# Fitting a minibinder to a prefoldin strand and its flanking helices

An exposed β-strand poses a particular chemical problem: its backbone needs hydrogen-bond partners, while the side chains around it mix oily surface with charge. A binder has to suit all of these at once. Here the target is prefoldin subunit beta from the DPANN group, possibly one domain of it, and the binder has 68 residues. Every structure and change in binding below is computed, not measured.

Target sequence: MENISPEVVQEMQVLEQNLQNILMQKQAFSLELNEVINAMNEASKSEGDIYKIVGQVMLKSNKDSIVKELEEKKKIAEIRIVSMEKQEALLESKAKELREEGRKQLLDKKE

Starting binder: MSEEEEVIQELVEEFRKKGVKAYPNGGEIIVILRPDKPGSPDTEEVRRIARRYIRRLERVEEEEEDES

This is the structural model for those sequences.
């Protein structure tokens, strides 16, 4: 620990912050995706009328239209989550490289 | 959070408290009635609840139009 260069330590700290930010964003999109899935399921099995409140108006809608709209939102959310997973994998690969570099620095100090 | 988003969240919570299935969807709200569930609000009660919050949304939009 005490023998690792400040540059490696600083880079590791930045990577950890970025990883935490990506994980938090991924969790937020995952919660949004779950809400969309729940809305789709409830709309699909509903026997009651479905309405949309849009700005200042309340519009009657139907389950086929709502389910189709929510399917498109589901696809967009899934694409965003996949993109975040790719970013996460990239950062984890860089973190592994920095941990290896830090380990080499400790071994060199043994002399 | 914007005033519009706050009004939308309050309305969604009011519907959920009364047993109506409600989901925020961007700047919209999806409301699914449950006539099969005893005690759940009907269309007229849902419309009445929504009108209170729609009036608040109209005030927010009027303030924005006054700046155009």
């Amino acid at each position: 620990m005490e023998n690792i260069s400040p540059e490696v330590v600083q880079e590791m700290q930045v990577l950890e912050q970025n990883l935490q930010n990506i994980l938090m964003q991924k969790q937020a999109f995952s919660l949004e995706l779950n809400e969309v899935i729940n809305a789709m399921n409830e709309a699909s099995k509903s026997e009651g009328d479905i309405y949309k409140i849009v700005g200042q108006v309340m519009l009657k809608s139907n389950k086929d239209s709502i389910v189709k709209e929510l399917e498109e939102k589901k696809k967009i959310a899934e694409i965003r989550i996949v993109s975040m997973e790719k970013q996460e994998a990239l950062l984890e690969s860089k973190a592994k490289e920095l941990r290896e570099e830090g380990r080499k620095q400790l071994l060199d100090k043994k002399e | 959070m914007s005033e519009e988003e706050e009004v939308i969240q309050e309305l969604v919570e009011e519907f959920r408290k009364k047993g109506v299935k409600a989901y925020p969807n961007g700047g919209e709200i999806i409301v699914i009635l449950r006539p099969d569930k005893p005690g759940s609000p009907d269309t007229e009660e849902v419309r009445r609840i929504a009108r209170r919050y729609i009036r608040r949304l109209e005030r927010v939009e009027e303030e924005e139009e006054d700046e155009s």

Each design makes substitutions in the reference, the best binder so far, and is compared with it. They carry forward only when that design becomes the reference.

## The loops and the pairing strand

What does E28→Q/E58→D, in a loop and the second helix, do?

Prediction: Affinity is expected to stay about the same. Glutamine trades a salt bridge with target K52 for a hydrogen bond and removes a like-charge approach to target E69, changes that may offset each other. Binder D58 hydrogen-bonds to target Q56, where glutamate only rested against it.

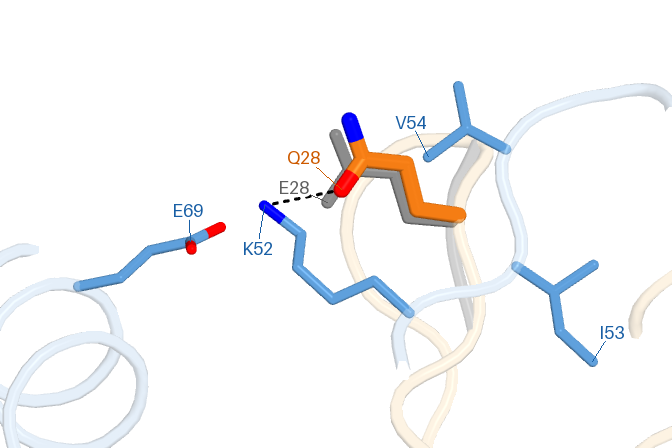
E28→Q beside target K52, I53, V54 and E69, with the old side chain gray, the new one orange and target residues blue. Only one of the repeated predictions is pictured each time, with dashes for its possible hydrogen bonds; the description keeps to bonds found in a majority of the models.

How does D36→K/T43→E, in a loop and the second helix, fare?

Prediction: The pair is expected to enhance affinity and becomes the reference. Binder E43 keeps threonine's contact with target Y51 and adds a hydrogen bond to it. K36, like the aspartate, only grazes target E47, but its charge is now complementary. Either could account for the gain.

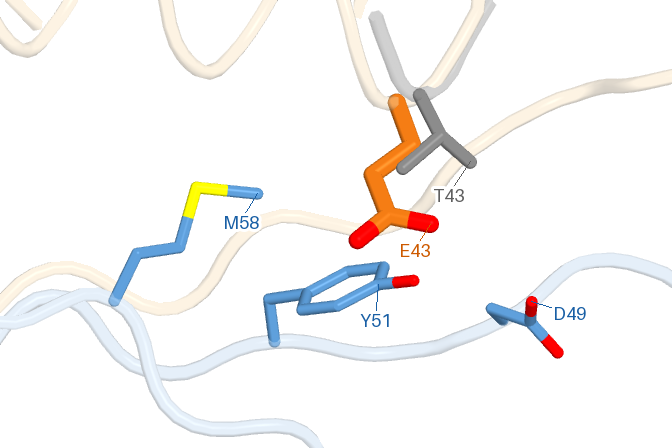
T43→E with target D49, Y51 and M58.

What follows from R34→K/R47→F, in the second strand and second helix?

Prediction: This design is predicted to bind worse. Phenylalanine still lies against target M58 but cannot make arginine's hydrogen bond to that residue's backbone. Binder position 34 has little contact either way, and the two effects cannot be separated.

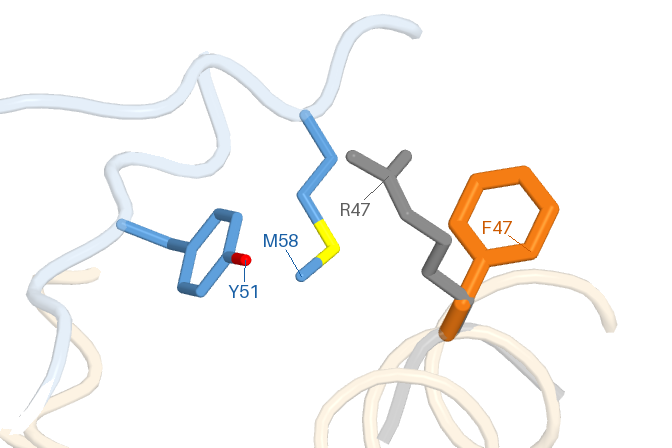
R47→F with target Y51 and M58.

What happens with E28→M in the loop between the strands?

Prediction: It is predicted to weaken binding greatly. Methionine gives up the salt bridge with target K52 and only brushes target I53 and V54, while several contacts elsewhere disappear. Since glutamine was tolerated, this position seems to need a polar group more than a charge.

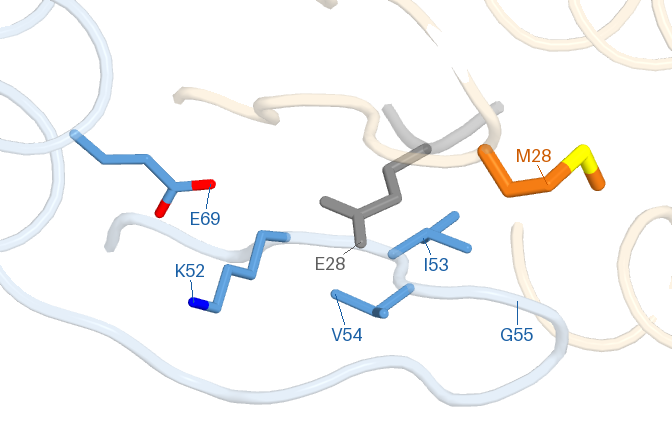
E28→M with target K52, I53, V54, G55 and E69.

How does L33→I/R34→K, both in the second strand, compare?

Prediction: It is inferior by the computed score. Isoleucine keeps leucine's backbone bond to target D49 and its contact with target Y51, and neither residue at binder position 34 engages the target steadily. The contacts do not explain the loss.

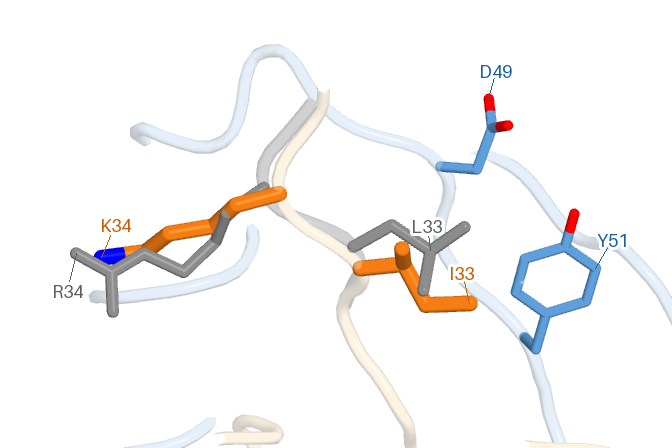
L33→I/R34→K with target D49 and Y51.

And L33→I alone?

Prediction: This too is expected to reduce affinity, so the lysine is not needed for a loss. The contacts are again unchanged. Isoleucine branches closer to the backbone than leucine and may fit less comfortably, though that is conjecture.

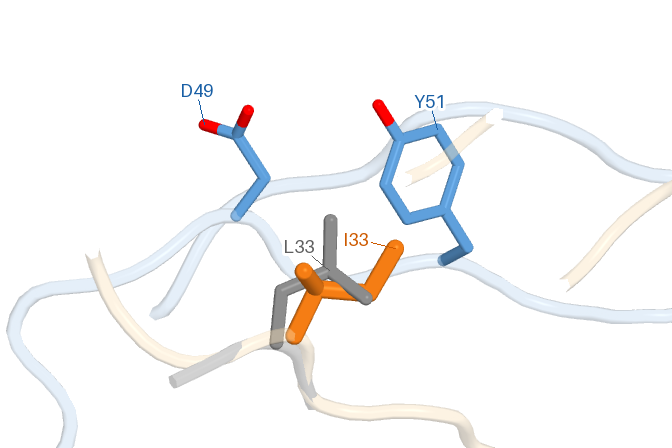
L33→I with target D49 and Y51.

## The first strand and the helices

What is the effect of N25→T in the first strand?

Prediction: It is predicted to strengthen binding, and this design becomes the reference. Asparagine hydrogen-bonded to target E69 and K73. Threonine instead nestles against target V36 and L70, with a backbone hydrogen bond to K73, while binder E28 switches its salt bridge from target K52 to K73. Threonine's methyl group probably suits this nonpolar patch between the target's helices.

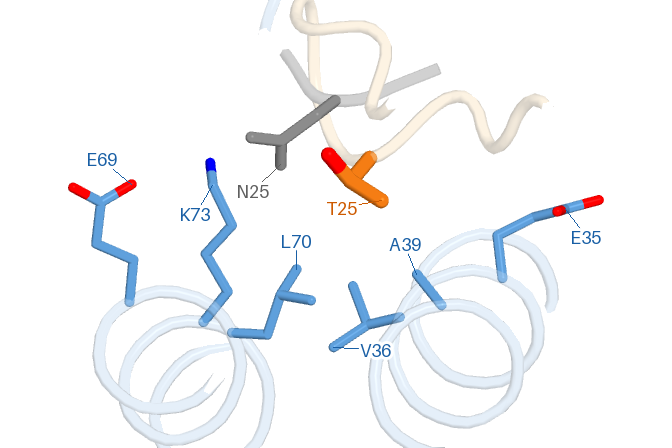
N25→T with target E35, V36, A39, E69, L70 and K73.

What about L11→V/K21→R, in the first helix and first strand?

Prediction: The design is predicted to bind worse. Arginine forms a salt bridge with target E42, but valine loses leucine's faint touch on target I53, and a salt bridge between binder K36 and target E47 disappears. A new ion pair does not guarantee a net gain.

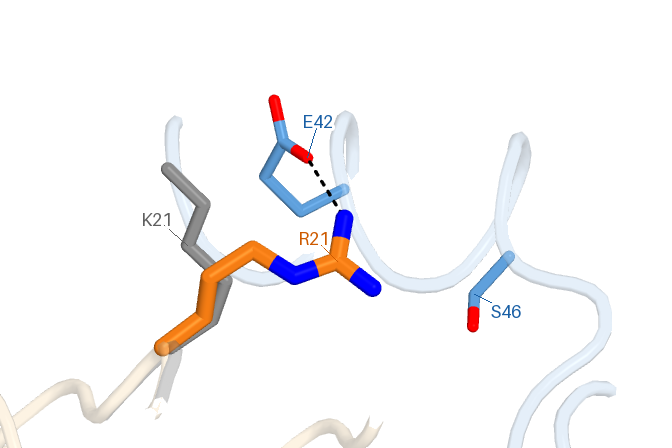
K21→R with target E42 and S46.

How does Y23→E/V46→I, in the first strand and second helix, turn out?

Prediction: The score is about level. Tyrosine lay across target N38, A39 and E42; glutamate hydrogen-bonds to N38 but brings its charge close to E42. Isoleucine reaches target Y51 as well as M58. The binder also shifts, so gains and losses may cancel.

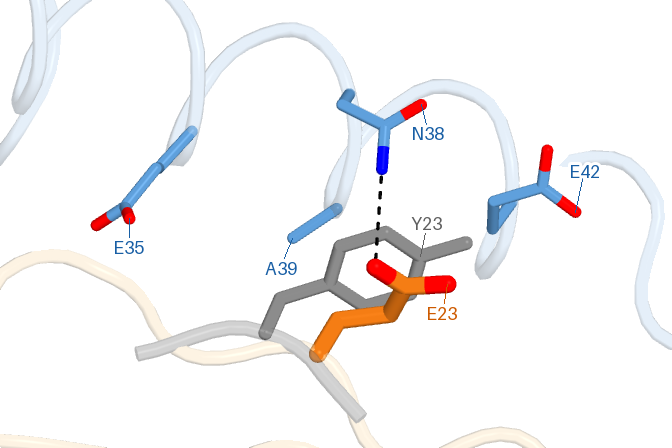
Y23→E with target E35, N38, A39 and E42.

What does L11→Y/E43→A, one in each helix, do?

Prediction: It is expected to reduce affinity. Alanine escapes the like charge of target D49 but loses the hydrogen bond to target Y51, and binder Y11 finds no steady partner. The hydrogen bond may matter, although both designs that replace binder L11 also fall behind.

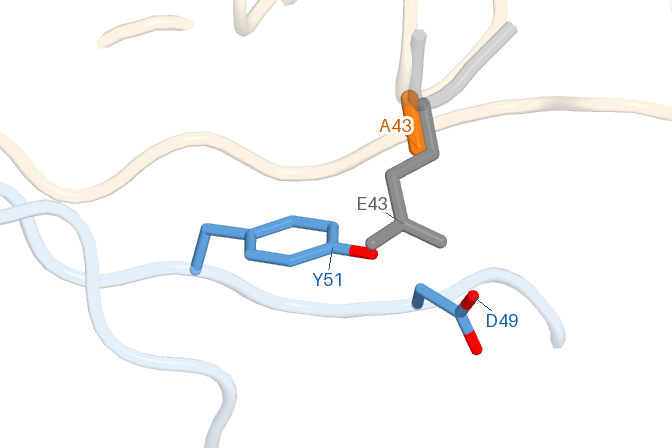
E43→A with target D49 and Y51.

## The second helix and the sheet

What comes of R34→Q/R47→Q, in the second strand and second helix?

Prediction: Binding is predicted to be essentially unchanged. Binder position 34 stays clear of the target, and Q47 rests on target M58 as arginine does in this reference. Neither positive charge appears essential in this arrangement.

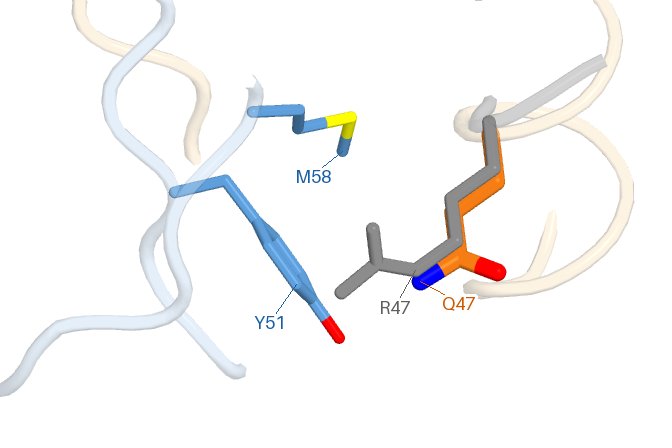
R47→Q with target Y51 and M58.

How does I54→N/E58→R, along the second helix, compare?

Prediction: Little change in affinity is expected. Asparagine keeps isoleucine's contact with target Q56 and adds a hydrogen bond to its backbone, while arginine largely loses glutamate's contact with Q56. The effects may balance, or both may be small.

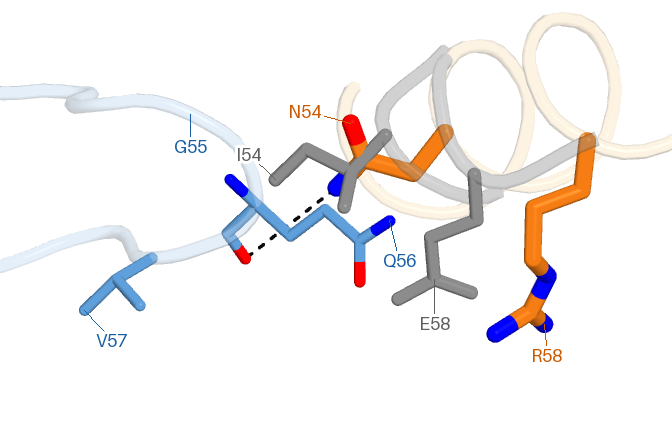
I54→N/E58→R with target G55, Q56 and V57.

What about P24→Q in the first strand?

Prediction: The design is predicted to bind about as well as the reference. Proline's contact with target E35 gives way to a backbone hydrogen bond, apparently an even exchange.

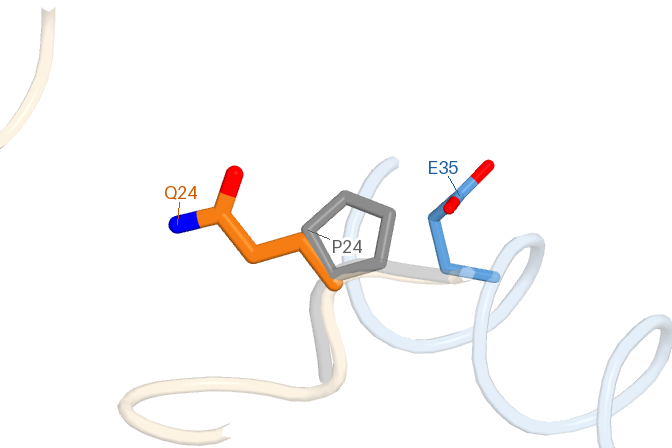
P24→Q with target E35.

What does I32→Y/R47→F, in the second strand and second helix, bring?

Prediction: It is neither superior nor inferior by the score. Tyrosine keeps isoleucine's contacts with target E42, A43 and I50, extends to target A39 and S46, and hydrogen-bonds to the A39 backbone. Phenylalanine touches target Y51 as well as M58. Loss of the salt bridge between binder K36 and target E47 may offset these additions.

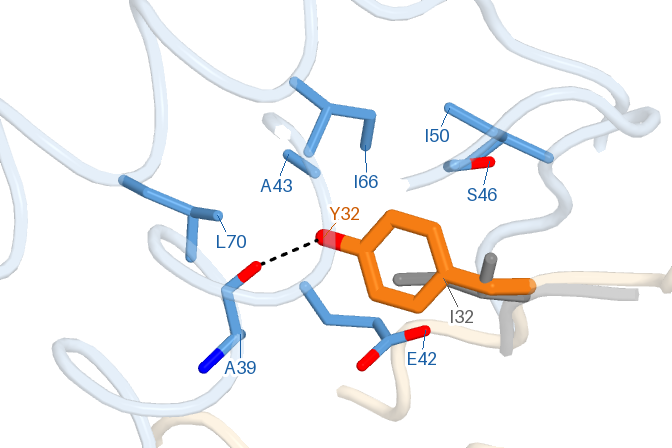
I32→Y with target A39, E42, A43, S46, I50, I66 and L70.

How does I54→L in the second helix fare?

Prediction: Affinity is expected to hold steady. Leucine reaches target I53 as well as Q56. With asparagine also tolerated, in a paired substitution, this position appears undemanding.

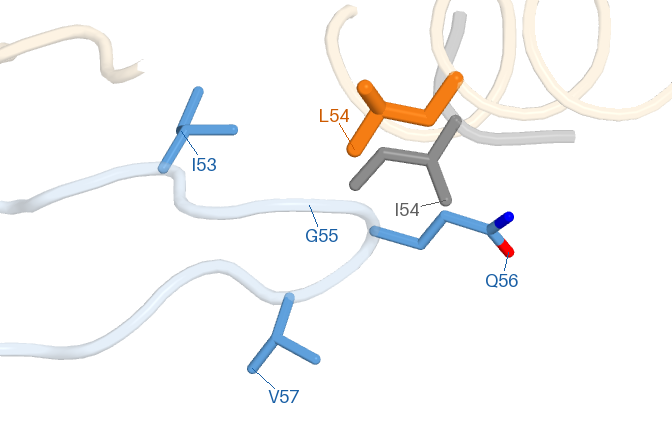
I54→L with target I53, G55, Q56 and V57.

What results from I29→T/R47→F, in the second strand and second helix?

Prediction: The pair is predicted to strengthen binding and becomes the reference. The binder repositions, and its strand pairing slips by one residue. Binder I29 had a backbone bond to target I53, whereas T29 only skims that region. Binder I30, I32 and R34 now pair with target I53, Y51 and D49, and binder E28 gains a backbone bond to target G55. Binder F47 covers target Y51 and M58. Because the earlier designs containing F47 gained nothing, threonine or the combination may drive the shift, but neither substitution is tested alone.

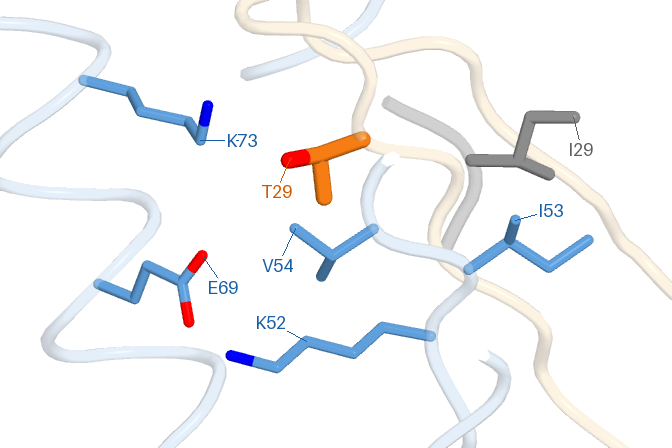
I29→T with target K52, I53, V54, E69 and K73, the old binder laid onto the new pose.

What does R34→K/P41→I, in the second strand and a loop, do?

Prediction: Binding is predicted to stay much the same. Lysine keeps the backbone bond to target D49 and the packing against D49 and Y51, but loses arginine's salt bridge and side-chain hydrogen bond. Binder position 41 stays off the target. Backbone pairing may matter more here than the arginine's tip.

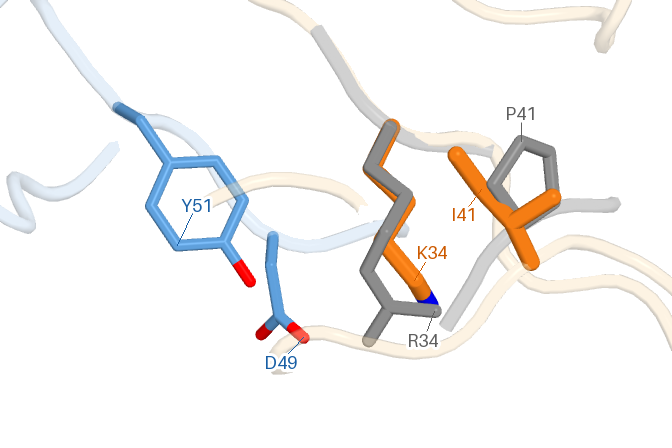
R34→K/P41→I with target D49 and Y51.

## What this target wants

The best design carries N25→T/I29→T/D36→K/T43→E/R47→F. It is predicted to bind far better than the starting binder, and its interface is modelled with confidence.

Final binder: MSEEEEVIQELVEEFRKKGVKAYPTGGETIVILRPKKPGSPDEEEVFRIARRYIRRLERVEEEEEDES

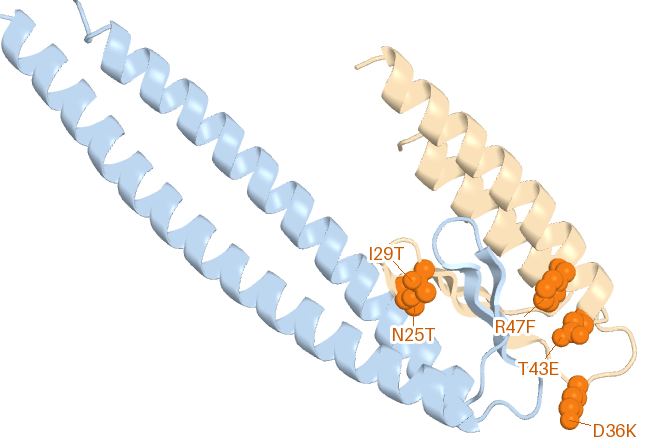
The whole final complex, with the target pale blue, the binder pale orange and side chains that differ from the start as orange spheres.

The predictions favor a strand that pairs with the backbone of target D49, Y51 and I53, through binder positions 34, 32 and 30, with position 28 extending the pairing to target G55. Nonpolar side chains surround it: binder V31 meets target I66, L33 meets target A43 and I50, and F47 meets target Y51 and M58.

The clearest single gain is threonine at binder position 25, against target V36 and L70. The favored design also has a glutamate at 43 that hydrogen-bonds to target Y51 and pairs with target K60, and lysines at 21 and 36 beside target E42 and E47. Binder positions 24 and 54 seem tolerant.

The predictions argue against methionine at binder position 28, isoleucine at 33 and, less clearly, replacing L11 or trimming E43 to alanine. Those warnings come from before the strand slipped, so they may not all hold in the final arrangement.